Engineer: This site asks a binder to satisfy charged and oily side chains at once, since both lie close together on its strands and on its helices. The target is a DUF4292 domain-containing protein from unclassified Nitrospirota.

Target sequence: MSTTAIVTGCGADSGERSGLMVGLLLLGLASSGIAGDQARTLPRAFQKAQLGMALGELMRLKPDLAKSRRLNLATESLSTTPTDPYLQRIVYRLHTGTLYEIEIRYRPDRLLYGVSGLLSRLKGSYGQPTVDRVEELDLDSGDLHRRRTVWQDAQTRITLLEREYFHDGNKALELTLTLTDLELVRLRDLAQDEQVQRKMQEIPIPLSDMELSPGRGARAGVDG

The starting minibinder, 85 residues long: ETLFERLERVLQKLYDLRDDDNGDDMAENGIDEFRFLHRKLEERQDELSPKQRRRLEQMYELFQLLVYYFDRRRRRRRDDDDDDD

The predicted pose of the binder on its target:
Amino acid sequence: MSTTAIVTGCGADSGERSGLMVGLLLLGLASSGIAGDQARTLPRAFQKAQLGMALGELMRLKPDLAKSRRLNLATESLSTTPTDPYLQRIVYRLHTGTLYEIEIRYRPDRLLYGVSGLLSRLKGSYGQPTVDRVEELDLDSGDLHRRRTVWQDAQTRITLLEREYFHDGNKALELTLTLTDLELVRLRDLAQDEQVQRKMQEIPIPLSDMELSPGRGARAGVDG
Amino acid sequence: ETLFERLERVLQKLYDLRDDDNGDDMAENGIDEFRFLHRKLEERQDELSPKQRRRLEQMYELFQLLVYYFDRRRRRRRDDDDDDD
Repeated sequence: MSTTAIVTGCGADSGERSGLMVGLLLLGLASSGIAGDQARTLPRAFQKAQLGMALGELMRLKPDLAKSRRLNLATESLSTTPTDPYLQRIVYRLHTGTLYEIEIRYRPDRLLYGVSGLLSRLKGSYGQPTVDRVEELDLDSGDLHRRRTVWQDAQTRITLLEREYFHDGNKALELTLTLTDLELVRLRDLAQDEQVQRKMQEIPIPLSDMELSPGRGARAGVDG
Repeated sequence: ETLFERLERVLQKLYDLRDDDNGDDMAENGIDEFRFLHRKLEERQDELSPKQRRRLEQMYELFQLLVYYFDRRRRRRRDDDDDDD
């Protein structure tokens, strides 16, 4: 039949479609490898981390995440600083030990073709977005220019969010791509409603009266 | 106005919007502004005292509650438009 083992030397096929991609294009390959033959859905993985993955599996894939683990409102957050030159940080969010969201923060100044090149590539891979909205906001702290581009199917939402802030002559640009499992988010929401409502009722109004738990009696003028 | 004071003011405005049924767009703006200011403080967290770091964490915890609240509220209101017309 096939002599696939002998063709292991085919690694010399440089130049063509090697099938390998820059980190930005991994989404398509990981989706096909994980989902089997489903092809109509958006990608659900980034660098082998898959939406729906259990915490134990995620920690075996990226052992350093254990150092960053935080739990709030029954949601676990883990993060890492990747070695990829185009990435600033990846944040993983889990509910009851299951990965429901991956947030990828880019270094926009390191993108080979800029933010518009990334957006163009994503549109080519995912098709027409279901939302593409640009807003200019005059905030108290400065000006915000925001573009939100969303692709969504029955299981997955992908959001590219570009924010540009202008404040006191300074400019800051943020670019994030977020992959979200829609059913797991719904389950998280159902599990958390009462806890959130209770916690919000405990917060004083105005917030200037909020006291920090440690050092409550020591708030008076210490520091400096 | 210090960066801490500005962050607190943005958080207070966001908190006040939870009582405003028409405040979803303003809340989205406040969420974005908080994230921007919080990131600027986070980049300098090695320069903060332990007391300032604890305060920053408490503000962020409240911020996360507010993000969840407004995201949830916005989704409930979209249920009226599920037909996708």

Analyst: Every structure and effect here comes from computation, not from experiment. Each round is compared with the working design, the best one so far.

Engineer: Does Tyr68→Ile, in the binder's third helix, reduce predicted binding?

Analyst: No, it is expected to increase it. Tyrosine lies against the target's Arg188, Gln192 and Val196 and hydrogen-bonds to Asp193 and the Asp189 backbone. Isoleucine keeps only the packing with Gln192 and Val196, so local contacts don't explain the gain. The binder repositions, and perhaps the smaller side chain lets it sit better. Ile68 enters the working design.

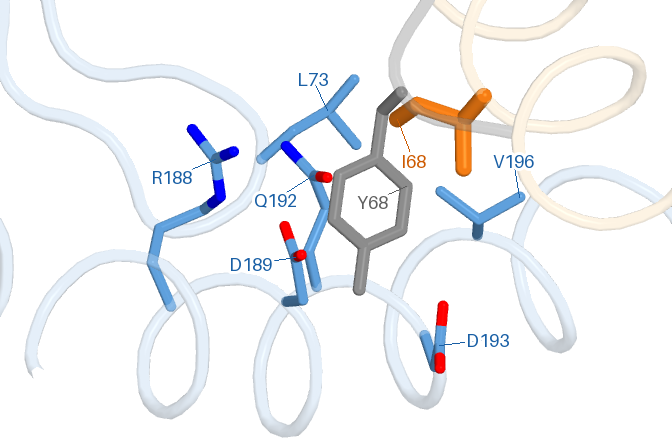
Tyr68→Ile, with the old side chain gray, the new one orange, and target residues including Gln192, Asp193 and Val196 blue. In every panel, a dashed line is a polar contact in that particular model; a bond that most other predictions lack is treated as absent in the text.

Engineer: What would you expect from Glu33→Met in the second helix?

Analyst: Expect weaker binding, likely. Glutamate touches the target's Leu139 and hydrogen-bonds to Ser141. Methionine keeps Leu139 and reaches Leu144 and Tyr165, but loses the bond as the pose moves. That polar link seems worth more than extra oily contact, so Glu33 stays.

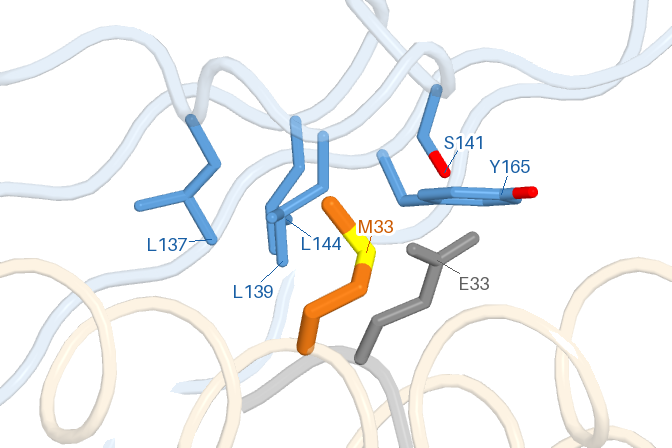
Glu33→Met near the target's Leu139, Ser141, Leu144 and Tyr165.

Engineer: Would Asp32→Ser, Leu65→Tyr and Arg72→Glu together be expected to raise or lower binding?

Analyst: Lower it, most likely. In the second helix, Asp32 pairs with the target's Arg146 and Arg163. In the third, Leu65 nestles among target residues Leu73, Val196, Lys199 and Met200, while Arg72 pairs with Asp189 and Asp193. The variant has no reliable modelled placement. Lost charge pairing or crowding could be responsible, but no swap is isolated and none is kept.

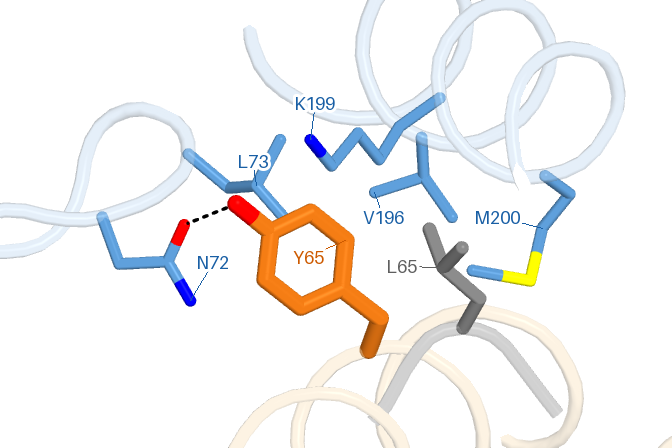
Leu65→Tyr among the target's Leu73, Val196, Lys199 and Met200.

Engineer: Would Asn29→Trp make a stronger or weaker candidate?

Analyst: Far weaker, the predictions suggest. This second-helix asparagine fits against the target's Leu137 and Leu139 while hydrogen-bonding to Arg146. With tryptophan, no trustworthy complex emerges. I infer that the large ring cannot fit where the small amide does. Asn29 remains.

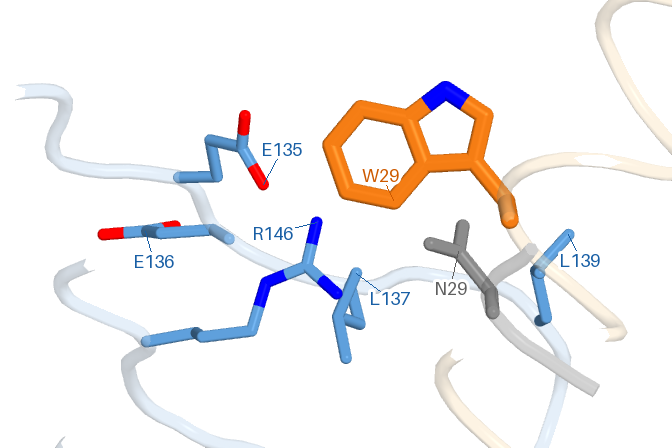
Asn29→Trp beside the target's Leu137, Leu139 and Arg146.

Engineer: Is the predicted effect of Arg55→Tyr on affinity positive, negative or null?

Analyst: About null, as computed. From the third helix, arginine touches the target's Met210 and hydrogen-bonds to the Asp209 backbone. Tyrosine rests on Met210 and Leu212 in a shifted pose. Added packing may offset the lost bond, and the swap is not adopted.

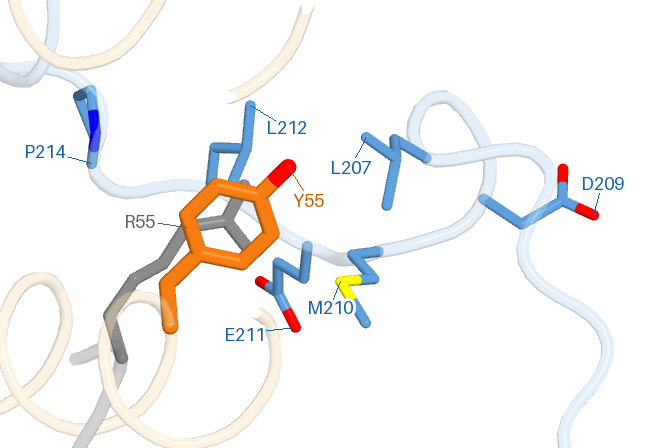
Arg55→Tyr with the target's Asp209, Met210 and Leu212.

Engineer: Does Leu65→Arg reduce modelled binding?

Analyst: Yes, predicted binding falls sharply. Leucine sits in a largely oily patch formed by the target's Leu73, Val196, Lys199 and Met200. The arginine variant cannot be placed with confidence, but burying a positive charge there, beside a lysine, would plausibly be costly. The working design keeps Leu65.

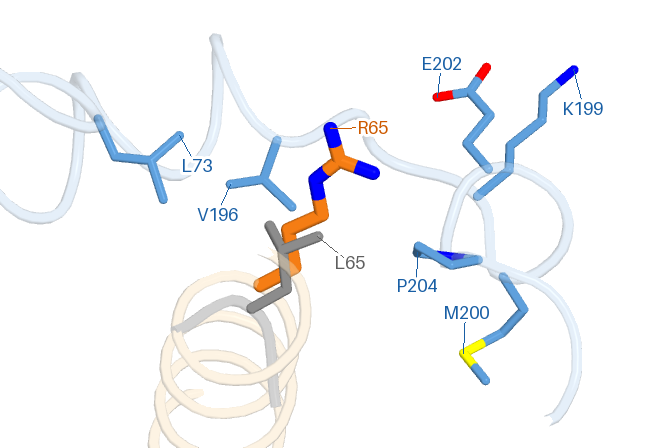
Leu65→Arg amid the target's Leu73, Val196, Lys199 and Met200.

Engineer: What would you expect from Leu62→Phe, one helical turn away?

Analyst: Expect roughly unchanged binding. Leucine only grazes the target's Leu207 and Met210, and phenylalanine finds no lasting partner. There seems to be little contact to lose, and the ring adds none. Leu62 stays.

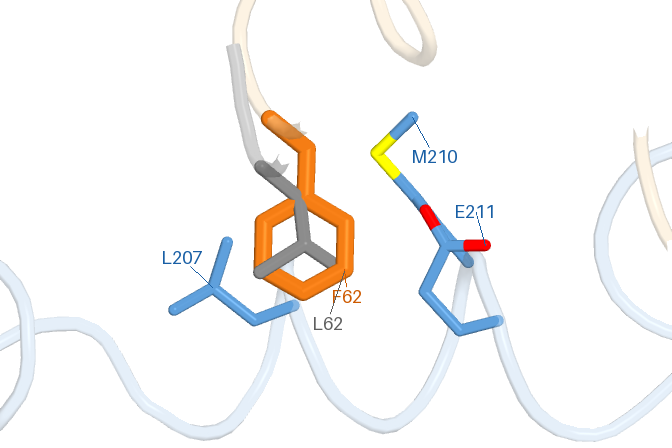
Leu62→Phe near the target's Leu207, Met210 and Glu211.

Engineer: Would Glu8→Asp with Arg72→Lys be predicted to raise or lower binding?

Analyst: Lower it, most likely, although both charges are preserved. Position 8, in the first helix, only skims the target either way. Lys72 keeps the salt bridge to the target's Asp193 but loses the one to Asp189 and a hydrogen bond to Gln192. Arginine's broad charged group may serve these partners better, but with two swaps and a moved pose the cause is uncertain. Both are dropped.

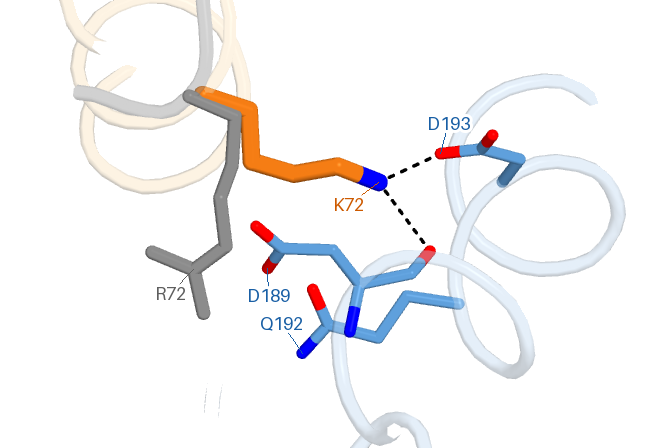
Arg72→Lys by the target's Asp189, Gln192 and Asp193, with the old binder overlaid on the new pose.

Engineer: Would Glu28→Met plus Arg39→Gln, both in the second helix, be a stronger or weaker candidate?

Analyst: Weaker, by prediction. Glu28's salt bridge to the target's Arg148 gives way to a backbone hydrogen bond with Arg146. Gln39 escapes the like charges of the target's Arg105 and Arg163 but makes no stable contact. The binder's Arg6 also loses hold of target Ser141 and His167. The losses may outweigh the relief, and neither swap is kept.

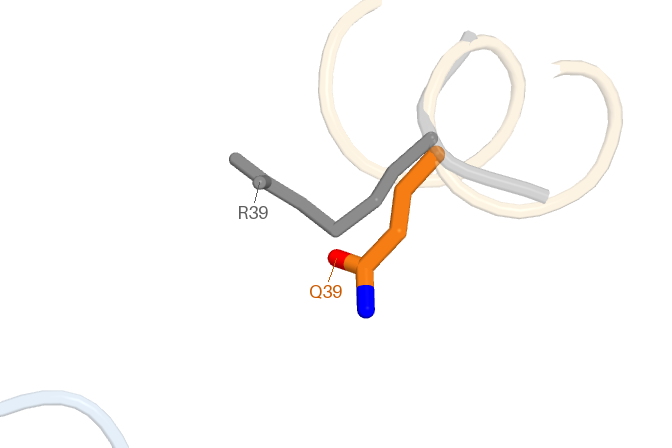
Arg39→Gln, with the old binder overlaid on the new pose and no target residue near enough to draw.

Engineer: Is the effect of Glu8→Gln positive, negative or null?

Analyst: Essentially null for modelled affinity. Glutamate brushes the target's Pro214, and glutamine brushes Leu207 and Met210 through Leu212. Such glancing contact probably makes the charge unimportant. Glu8 remains.

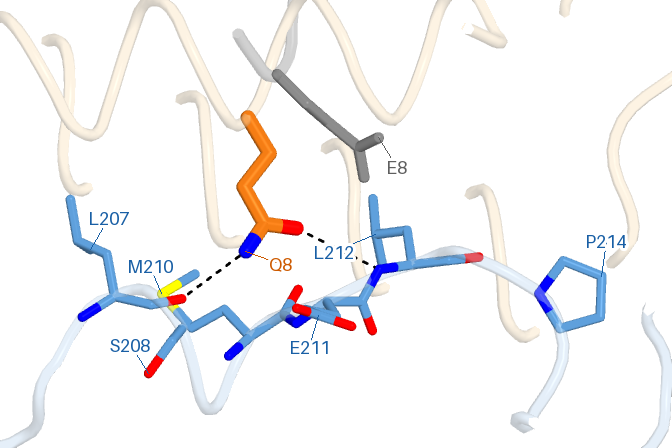
Glu8→Gln near the target's Leu207, Met210, Leu212 and Pro214.

Engineer: Is Arg39→Gln expected to reduce binding when paired with Arg72→Tyr?

Analyst: No, predicted binding holds. Gln39 again avoids the target's arginines and just reaches Glu174. Tyr72 gives up the salt bridges but leans on the target's Asp193 and hydrogen-bonds to Gln197. The swaps may each be neutral or may cancel, so Arg72 is not indispensable in this pairing. The working design is unchanged.

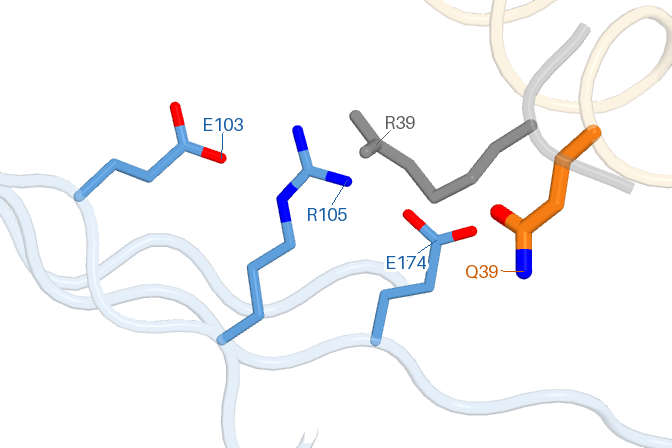
Arg39→Gln with the target's Glu103, Arg105 and Glu174.

Engineer: What would you expect from a round combining Lys40→Phe and Tyr69→Phe?

Analyst: Expect stronger binding, probably. In the second helix, Lys40 hardly reaches the target's Ala172, whereas Phe40 settles against His167. In the third, Tyr69 has no consistent partner, whereas Phe69 meets the target's Val196 and Met200, an oily surface suited to a ring without a hydroxyl. The pose shifts too. Either swap could supply the gain, and both are carried forward.

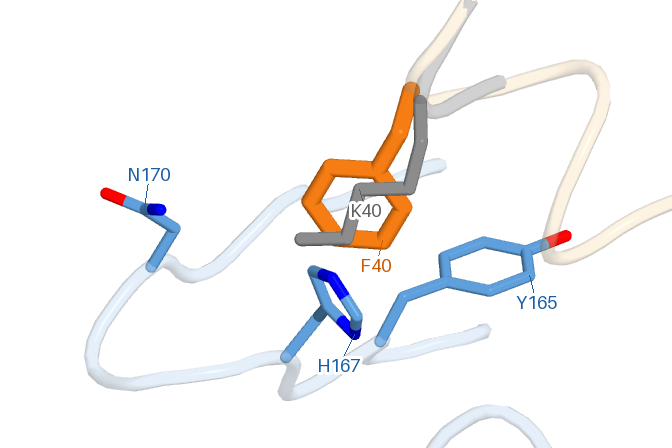
Lys40→Phe by the target's Tyr165, His167 and Asn170, with the old binder overlaid on the new pose.

Engineer: Relative to that working design, would Leu66→Phe be expected to raise or lower binding?

Analyst: Raise it, the predictions say. This third-helix leucine touches only the target's Met200, while phenylalanine spans Met200 and Ile203. The larger side chain presumably covers more of that nonpolar surface and shields it from water. Phe66 is kept.

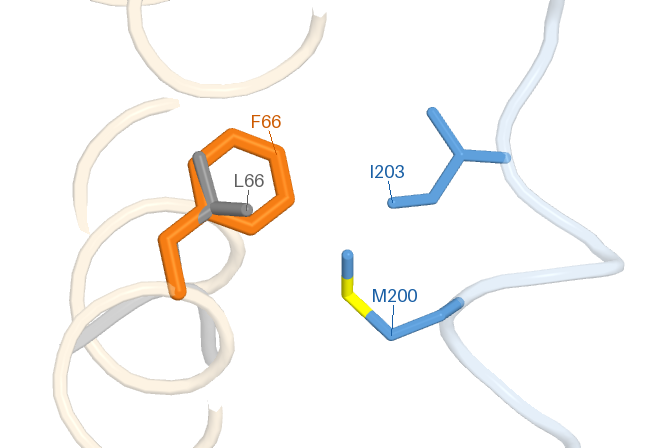
Leu66→Phe beside the target's Met200 and Ile203.

Engineer: Would Phe36→Trp, Glu61→Asp and Arg72→Glu make a stronger or weaker candidate?

Analyst: Much weaker, as modelled. Phe36, in the second helix, contacts the target's loop around Ser141 as well as Tyr165 and His167; tryptophan retains only Tyr165. In the third helix, the shorter Asp61 loses a salt bridge to the target's Arg70, and Glu72 faces Asp193 with a like charge where arginine pairs with it. Each could hurt, but their shares are unknown. All are discarded.

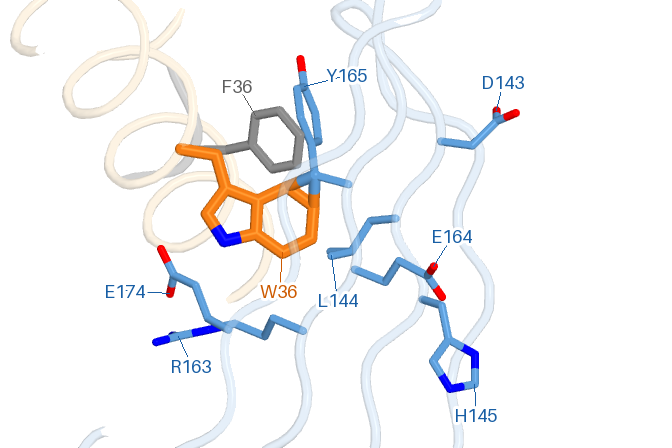
Phe36→Trp near the target's Arg163, Tyr165 and Glu174, with the old binder overlaid on the new pose.

Engineer: Is the joint effect of Arg6→Asn, Gln12→Thr and Phe63→Val positive, negative or null?

Analyst: Positive for predicted affinity. In the first helix, Arg6 only skims the target's Asp140 and Ser141, whereas Asn6 hydrogen-bonds to Ser141 and His167. Thr12 loses glutamine's bond to the target's Leu207 backbone, and third-helix position 63 has no regular partner either way. The binder resettles, and its Lys13 pairs with target Asp140. Asn6 is a plausible contributor, though nothing isolates it. All three join the working design.

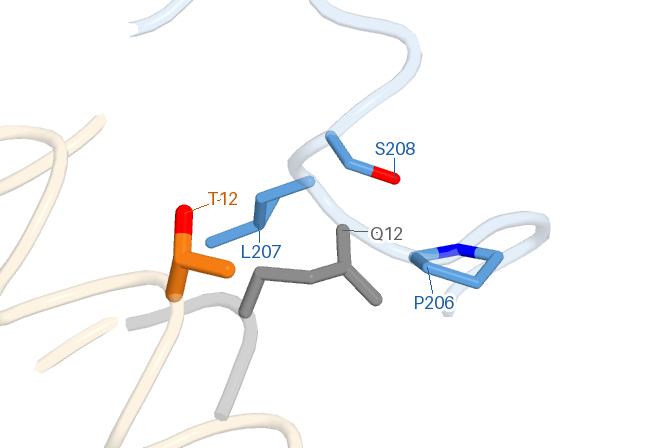
Gln12→Thr alongside the target's Pro206, Leu207 and Ser208.

Engineer: Does Arg9→Lys, in the first helix, reduce predicted binding?

Analyst: No, computed binding holds. Arginine hydrogen-bonds to the target's Ser141, and lysine makes no persistent contact. That bond seems dispensable, perhaps because the binder's Asn6 also holds the serine. Arg9 stays.

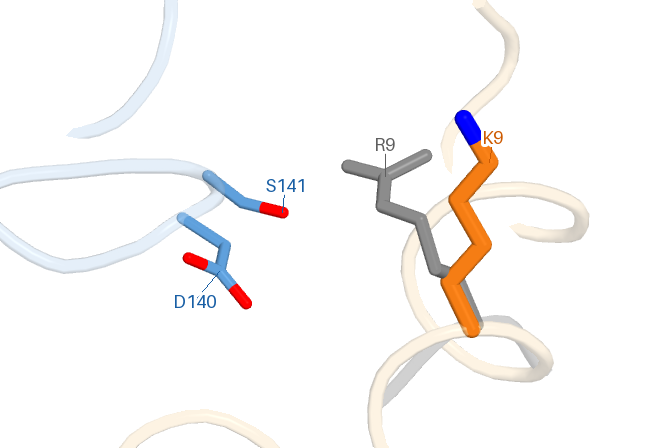
Arg9→Lys near the target's Asp140 and Ser141.

Engineer: Which design comes out best overall?

Analyst: The one carrying Arg6→Asn, Gln12→Thr, Lys40→Phe, Phe63→Val, Leu66→Phe, Tyr68→Ile and Tyr69→Phe. Its predicted binding is far better than the starting design's, and its interface is modelled with confidence.

Final sequence: ETLFENLERVLTKLYDLRDDDNGDDMAENGIDEFRFLHRFLEERQDELSPKQRRRLEQMYELVQLFVIFFDRRRRRRRDDDDDDD

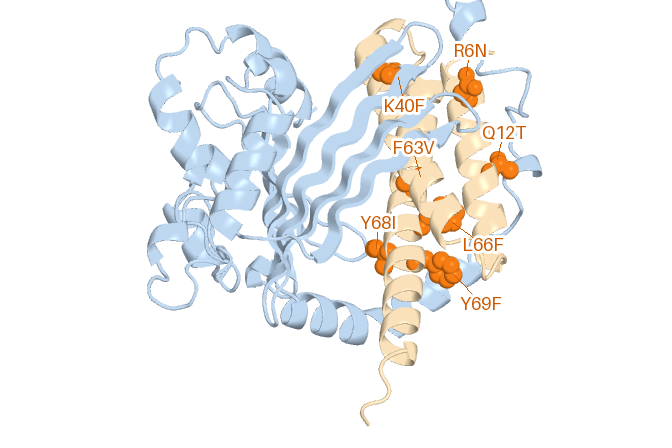
The final complex, with the target pale blue, the binder pale orange and side chains that differ from the start as orange spheres.

Engineer: So what does this target want from a binder?

Analyst: The predictions favor nonpolar side chains against the target's Val196, Met200 and Ile203, supplied by the binder's Leu65, Phe66, Ile68 and Phe69. Nearby, the binder's Arg72, Arg75 and Arg76 complement target Asp189 and Asp193.

On the strands, they favor acids at binder positions 28 and 32, facing the target's Arg146, Arg148 and Arg163, and phenylalanines at 36 and 40, around target Tyr165. Hydrogen bonds complete the fit, from the binder's Asn29 to target Arg146 and from its Asn6 and Glu33 to target Ser141.

They argue against arginine at binder position 65, tryptophan at 29 and methionine at 33. Glutamate at 72 and tryptophan at 36 also look unfavorable, though only from combined swaps. The single swaps at 8, 9, 55 and 62 make little predicted difference.